Side-chain swaps in a minibinder against B1L550

The target is the protein with UniProt accession B1L550.

Target sequence: MRLPEELLERARDIHSEAPSHRIKLDRVGSFGLKVPVEFKGFLLLAEADVWVSLPEGRRGVDLSRQVEAIYELSNPPKDPFSLCREAAISLLEKLNYADSSGVSIRFDAPLQDGESLKYYGVEISSIASDEIINKIRVEILGMTACPCTAELIRAYKSSEIAATHTQRSLGILEVSTKAEHPDPDKLASIIERAMSSPLRTYTKRPDEGGLVIRSLSNARLAEDVVREMIHLFLEEFGHLPEDTHILAAVRSMESVHMHDIYAERSFSLDEIRKEISSH

Starting binder: SEEEAERLADELRELAERLGYDEIEVTREGNRFTVEAERNGVRVRITVTRDGEEIRVTVEIEKDGKRIRFLYTFTSPEELEKALKEIERIIRLFLEEE

Folding the sequences together gives this model.
Amino acid sequence: MRLPEELLERARDIHSEAPSHRIKLDRVGSFGLKVPVEFKGFLLLAEADVWVSLPEGRRGVDLSRQVEAIYELSNPPKDPFSLCREAAISLLEKLNYADSSGVSIRFDAPLQDGESLKYYGVEISSIASDEIINKIRVEILGMTACPCTAELIRAYKSSEIAATHTQRSLGILEVSTKAEHPDPDKLASIIERAMSSPLRTYTKRPDEGGLVIRSLSNARLAEDVVREMIHLFLEEFGHLPEDTHILAAVRSMESVHMHDIYAERSFSLDEIRKEISSH
Amino acid sequence: SEEEAERLADELRELAERLGYDEIEVTREGNRFTVEAERNGVRVRITVTRDGEEIRVTVEIEKDGKRIRFLYTFTSPEELEKALKEIERIIRLFLEEE
């Protein structure tokens, strides 16, 4: 049933009224939208949030226009990074009462793993105002091997080959920048290369043995995994603006403990360069 | 080089022409290249700076008293081509009412 259009002339425009409490809101939006994206030849289902700021003098946000903005840009499916940036700008243009807008998009990215695929987590966002701030977070699992236990066992056995515990570790890189979003595959690669060994979707016994030997030969403290991530990041992305902010972290699910180990460093590019050059 | 700067200027001019702009000013200041255009109350300013292999593109769009500025940084010409296509799509958002 469609109501008569004449009612629009008689009804109050509730959204454009002033609220009884004049309080600005930072984020008013539609969260958990399902959007199709095209990533490196894959059609993926992503989850998106969209929002705008709301000034103290406006009662409500035109929520249908928010949803329309991202859906129009998502058909046909396209690159999620372009979608994210374009949708944030479109929201700010279409909802001219807002001082800022934001879009976040989450998906699992496929990564080639021999004859099969594995997946890693990606969340991107774009916040638009008089400029755009683009953020990407990448999370991927790897394998770490403990160097302390390895050294103790070597001393006990006087062996060339150390035995030690290995475990899954979650590596995290988060980048906030005024430039376009970094390539998530490059971020995932940095994390994997900093670990003792990558994880595989599956292995057969000879390959599994090789993976374990590689891990033992490349044993690293969680602290040194983070340091290696930072080193590799600077090699690949040192060209980003100086005020680009990075978080590098590892959460290691230690196989011999009831608890996890965590290491983290946050920095801007100009900050870390000064720190490194002072030594 | 001067040849690379002229090619970028031609690409930016062509981009503005594809968007329907008819008041297009292109200026050069050393390694800095600026395209300014206005159509139907939508003003754009695109600044390209080339320093060796590093390319920076700053885009400023103004409509109805609102201004937005965004940035691309590159080390390859292929990345520049991708950025120009995205910039064109973004400017079209401001030129269209729907």

None of these binders has been made or assayed, so every structure and binding effect is a computed prediction.

Round 1. The binder swaps p.Leu12Phe, p.Leu71Glu and p.Thr73Arg are together predicted to be damaging. On strand 5, Thr73 hydrogen-bonds through its backbone to target Glu180, whereas Arg73 bonds to the backbone of target His239 and rests against Pro241. Binder position 71 only grazes the target either way, and position 12 makes no lasting contact. Losing the Glu180 bond may matter, but no swap is isolated. The starting design remains the baseline.

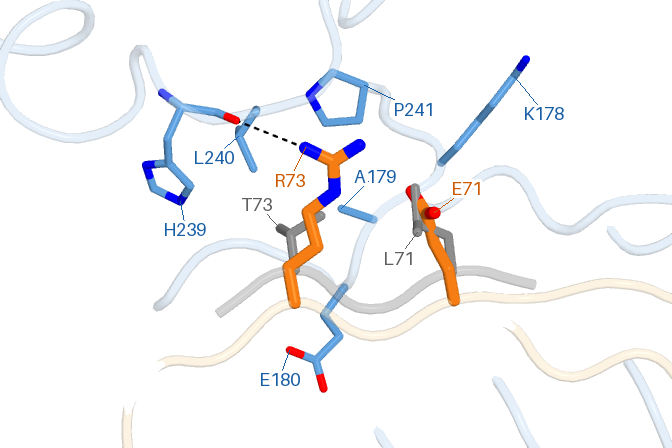
Swaps p.Thr73Arg and p.Leu71Glu, old side chains gray and new ones orange, with target residues including Glu180, His239 and Pro241 in blue. Throughout, dashed lines are the polar contacts of just the one model drawn; a bond that most other predictions lack is treated as absent in the text.

Round 2. Pairing p.Lys66Asn with p.Arg67Gln is expected to reduce affinity sharply. Binder Lys66 hydrogen-bonds to the backbone of target Asn96 and Ala98, while Arg67 merely brushes target Ser129 and Asp130. The variant cannot be placed reliably, but the shorter asparagine may be unable to reach the Asn96 loop.

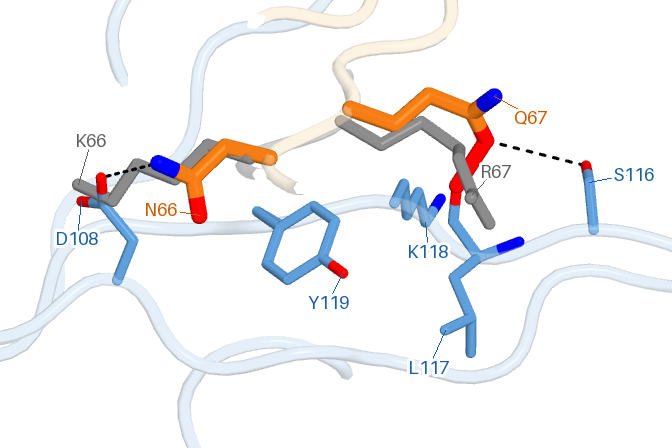
Swaps p.Lys66Asn and p.Arg67Gln near target Asp108, Lys118 and Tyr119, with the old binder overlaid on the new pose.

Round 3. With p.Thr73Arg, p.Glu79Tyr and p.Leu93Met, the design is expected to be a much weaker binder. In the baseline, Thr73 bonds to target Glu180, Glu79 has no stable partner, and Leu93 skims the target's helical face around Ser90. The new binding mode is uncertain, so contacts cannot identify the cause.

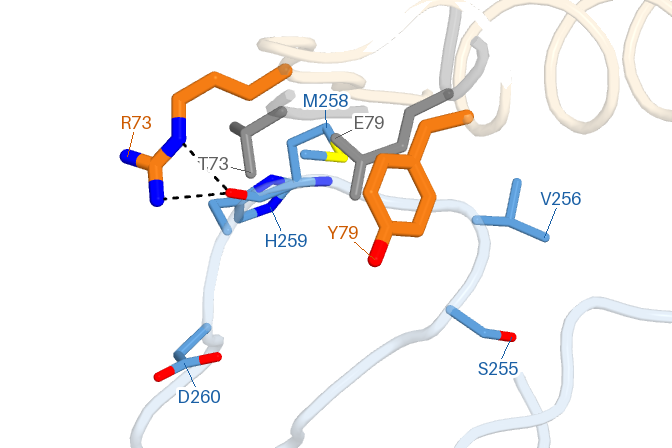
Swaps p.Thr73Arg and p.Glu79Tyr near target Ser255, Met258 and His259, with the old binder overlaid on the new pose.

Round 4. The combination of p.Leu12Phe, p.Glu79Lys and p.Ala83Ile is predicted to be advantageous. Binder Lys79 now lightly touches target Glu180, and binder Leu71 gains packing against target Lys178. Phe12 and Ile83 form no persistent target contacts. A positive charge may suit the acidic Glu180, and larger hydrophobic residues may firm up the binder's helices, though these effects cannot be separated. All three swaps enter the baseline.

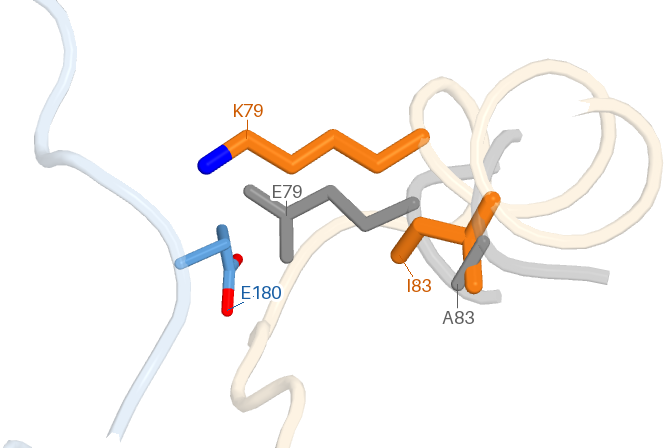
Swaps p.Glu79Lys and p.Ala83Ile with target Glu180.

Round 5. Introducing p.Ile68Tyr, p.Lys82Tyr and p.Phe94Glu is predicted to destabilize the complex severely. Binder Ile68 and Phe94 both lie against target Ile89, with Phe94 also meeting Glu93, while binder Lys82 grazes target Asp79. No trustworthy pose emerges. Plausibly, Glu94 removes hydrophobic cover from Ile89 and brings a repelling charge toward Glu93.

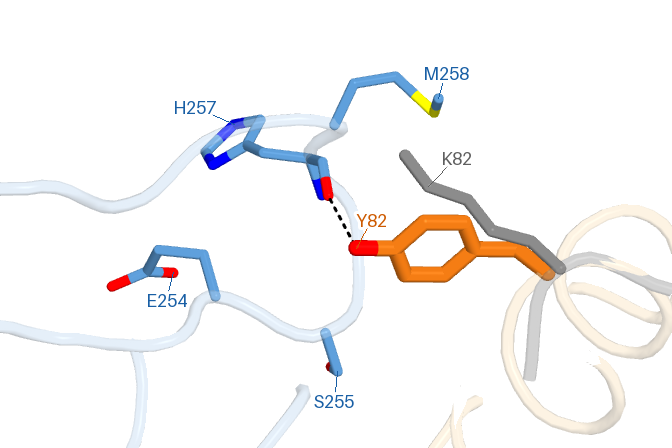
Swap p.Lys82Tyr near target Glu254, His257 and Met258, with the old binder overlaid on the new pose.

Round 6. Together, p.Glu54Asn, p.Lys63His, p.Phe70Arg, p.Glu86Tyr and p.Phe94Met are expected to reduce affinity greatly. In the baseline, Glu54 lies against target His239, Lys63 forms a salt bridge with target Glu93, and both phenylalanines cover target Ile89. Binder Glu86 bonds to target Ser82 and Arg85. The new contacts are unknown, but replacing salt-bridge partners while putting arginine on a hydrophobic patch is probably costly.

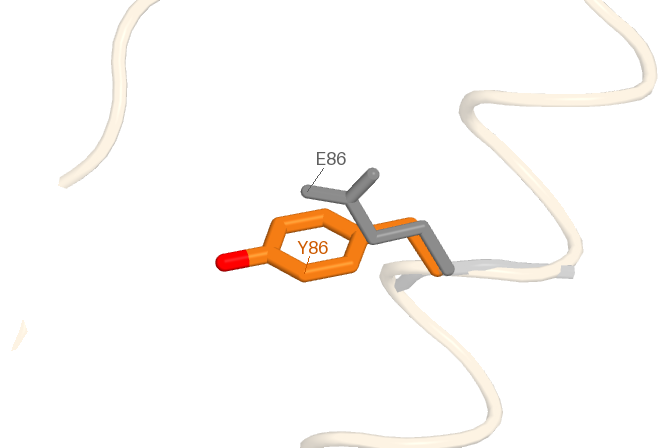
Swap p.Glu86Tyr, with the old binder overlaid on the new pose and no target residue close enough to draw.

Round 7. The set p.Ala5Leu, p.Leu8Ile, p.Val44Ile, p.Lys66Arg and p.Thr73Val is expected to enhance affinity slightly. Binder Arg66 keeps lysine's bonds to the backbone of target Asn96 and Ala98, and adds packing and a hydrogen bond to the backbone of Leu92. Its branched guanidinium group is well suited to bridging carbonyls. Binder Val73 retains the backbone bond to target Glu180 and gains packing against Ala179 and His239. The other swaps make no lasting target contact, and none of the five earns sole credit. All are carried forward.

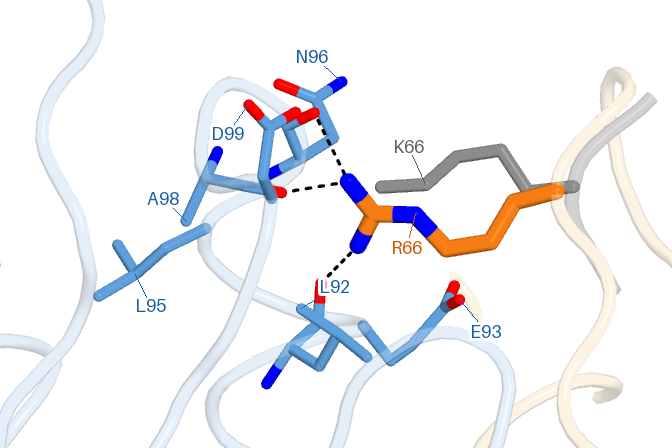
Swap p.Lys66Arg with target Leu92, Asn96 and Ala98.

Round 8. On its own, p.Ile90Leu is predicted to be highly damaging. Either side chain sits against target Glu86 and Ile89, but contacts shift elsewhere. Binder Arg66 loses its bond to target Leu92, Phe70 leaves target Ile132, and Val73 loses its bond to target Glu180. New packing by binder Ile68 and Leu93 evidently does not compensate. Isoleucine's β-branched shape may set how helix 2 seats, and with it the rest of the interface.

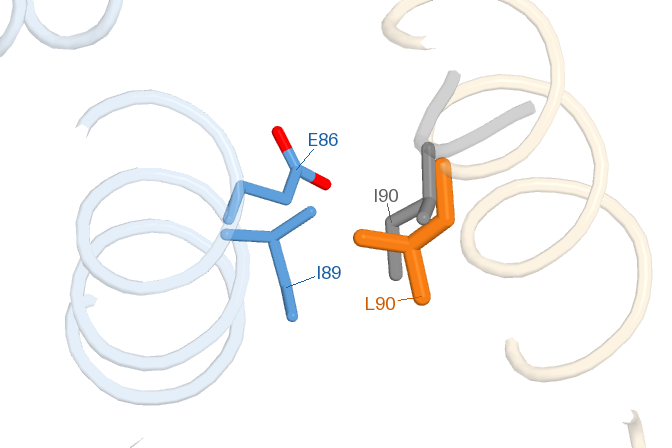
Swap p.Ile90Leu with target Glu86 and Ile89.

Round 9. Combining p.Ile8Leu, p.Leu71Glu and p.Val73Arg is predicted to be tolerated, with essentially no change. Binder Glu71 keeps the backbone pairing with target Glu180 but gives up packing against Lys178 and Ala179. Binder Arg73 reaches target Pro241 and the His239 backbone and, unlike in round 1, retains the Glu180 bond. Elsewhere, binder Arg56 loses its bond to His239, and Lys79 its salt bridge to Glu180. Gains and losses may cancel, and the baseline stands.

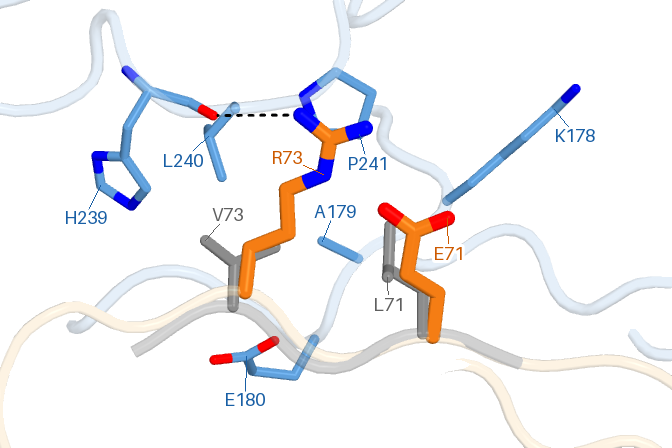
Swaps p.Val73Arg and p.Leu71Glu with target Lys178, Glu180, His239 and Pro241.

Round 10. In helix 1, p.Glu6Arg, p.Ile8Leu and p.Glu11Lys are expected to leave affinity about the same. None of these positions engages the target, which may explain why the charge reversals matter little. Binder Glu98 approaches target Lys94 and the like-charged Glu68, while binder Glu54 slips off target His239. The swaps are not kept.

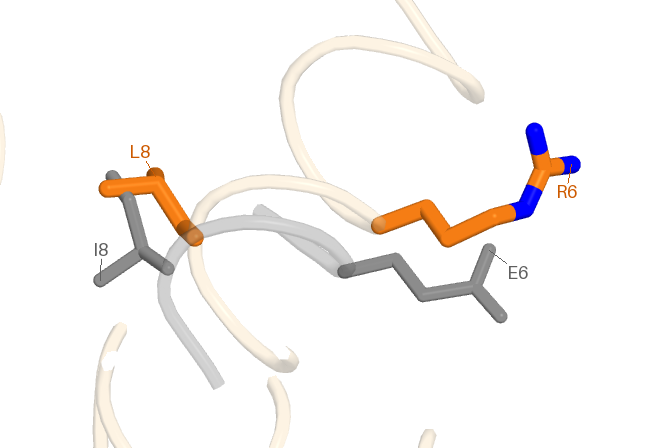
Swaps p.Glu6Arg and p.Ile8Leu, with no target residue close enough to draw.

Round 11. Carrying only p.Ile8Leu, the design is expected to be a slightly stronger binder. Neither residue holds a target contact, and the loss of binder Glu54's packing against target His239 does not explain the gain. Leucine's greater helix propensity might help, an effect perhaps masked by the accompanying swaps in rounds 9 and 10. This return to the starting residue joins the baseline.

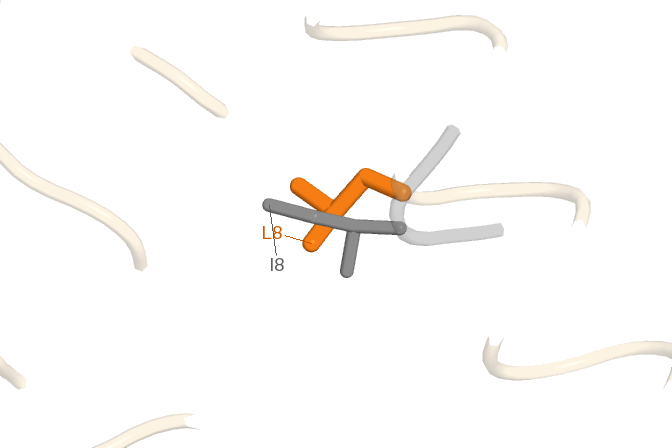
Swap p.Ile8Leu, with no target residue in drawing range.

Round 12. In helix 2, p.Leu95Phe is predicted to destabilize the complex. Neither side chain engages the target, yet binder Ile68 moves from target Ile89 to Leu92, and binder Glu86 stops packing against the target's own Glu86. The bulkier ring may disturb the interface indirectly. Leu95 stays.

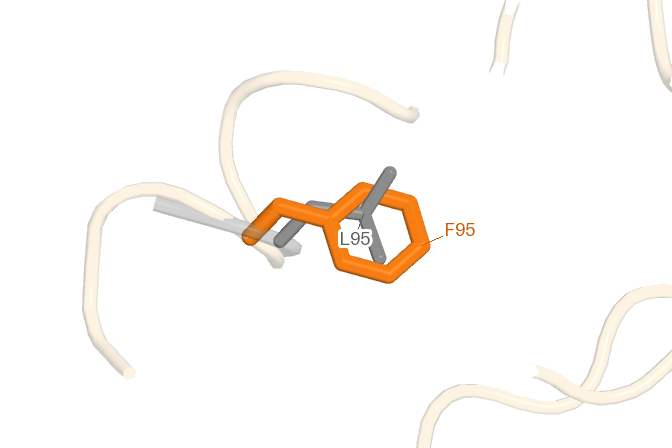
Swap p.Leu95Phe, with no target residue near enough to show.

Round 13. On strand 2, p.Ala37Ile is predicted to be mildly damaging. Target contacts offer no explanation, since neither residue makes a lasting one. Crowding within the binder is possible, and Ala37 is retained.

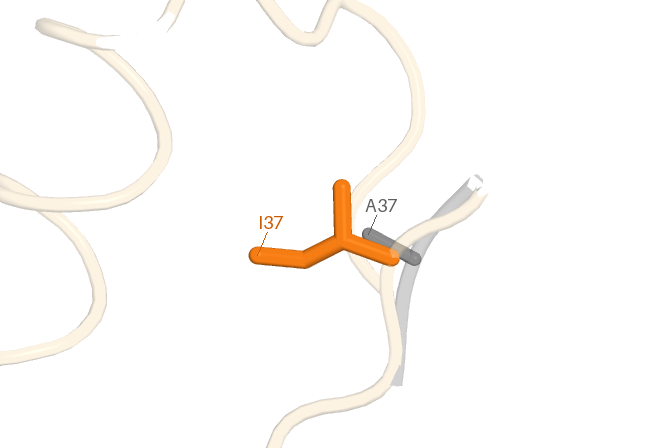
Swap p.Ala37Ile, with no target residue in drawing range.

Round 14. Making p.Glu54Leu, p.Arg66Tyr and p.Glu86Trp is expected to give a far weaker binder. Binder Glu54 only grazes target His239, but Arg66 grips the backbone around target Asn96, and binder Glu86 bonds to target Ser82 and Arg85. The variant has no dependable placement. Aromatic rings probably cannot reproduce these polar networks, and the baseline is unchanged.

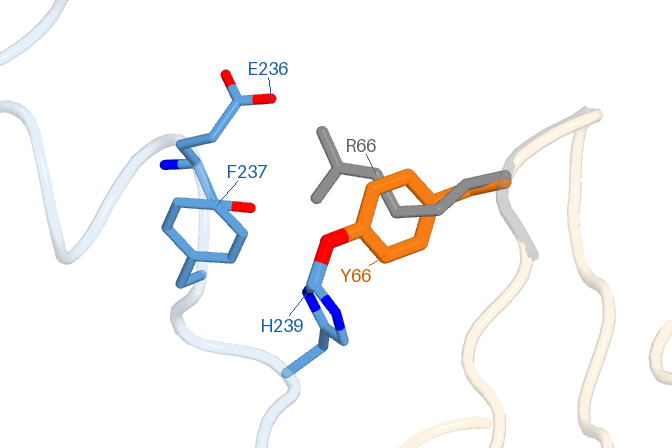
Swap p.Arg66Tyr near target Glu236, Phe237 and His239, with the old binder overlaid on the new pose.

Round 15. The pair p.Thr27Val and p.Thr34Ile is predicted to destabilize the complex greatly. These threonines, on binder strands 1 and 2, have no persistent target partners, and the variant's contacts are unknown, so the loss is unexplained. Both threonines stay.

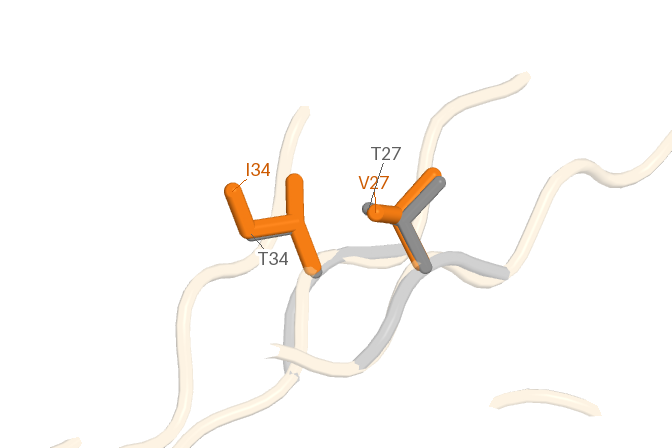
Swaps p.Thr27Val and p.Thr34Ile, with the old binder overlaid on the new pose and no target residue close enough to draw.

The best design overall comes from round 11 and carries p.Ala5Leu, p.Leu12Phe, p.Val44Ile, p.Lys66Arg, p.Thr73Val, p.Glu79Lys and p.Ala83Ile. It is expected to be a far stronger binder than the starting design, although its modelled interface is only moderately confident.

Final binder: SEEELERLADEFRELAERLGYDEIEVTREGNRFTVEAERNGVRIRITVTRDGEEIRVTVEIEKDGRRIRFLYVFTSPEKLEKILKEIERIIRLFLEEE

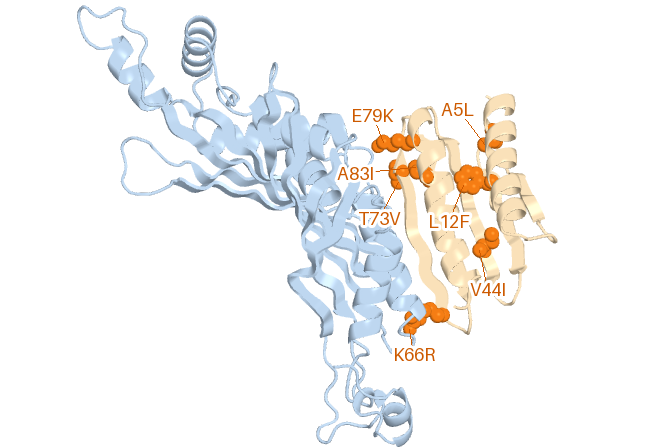
The whole final complex, with the target pale blue, the binder pale orange and side chains that differ from the start as orange spheres.

The predictions favor a binder that covers target Ile89 with hydrophobic side chains: Ile68, Phe70, Ile90 and Phe94, with the first two also reaching target Ile132. Shape matters here, since even leucine is a poor substitute at position 90. Along strand 5, they favor backbone hydrogen bonds from binder Arg69 to target Asp130 and from Leu71 and Val73 to target Glu180, with the latter two side chains resting against target Ala179.

Around that center, the models favor a long basic residue at binder position 66 for the backbone near target Asn96. They also favor complementary charges: binder Lys63 with target Glu93, binder Glu86 with target Arg85, and binder Arg89 with target Glu86. Judging from combined swaps, they disfavor charges on the hydrophobic patch and aromatic or shorter neutral replacements for the polar anchors. Away from the interface, they accept charge reversals at binder positions 6 and 11, but argue against extra bulk at 37 or 95 and against making 27 and 34 hydrophobic together.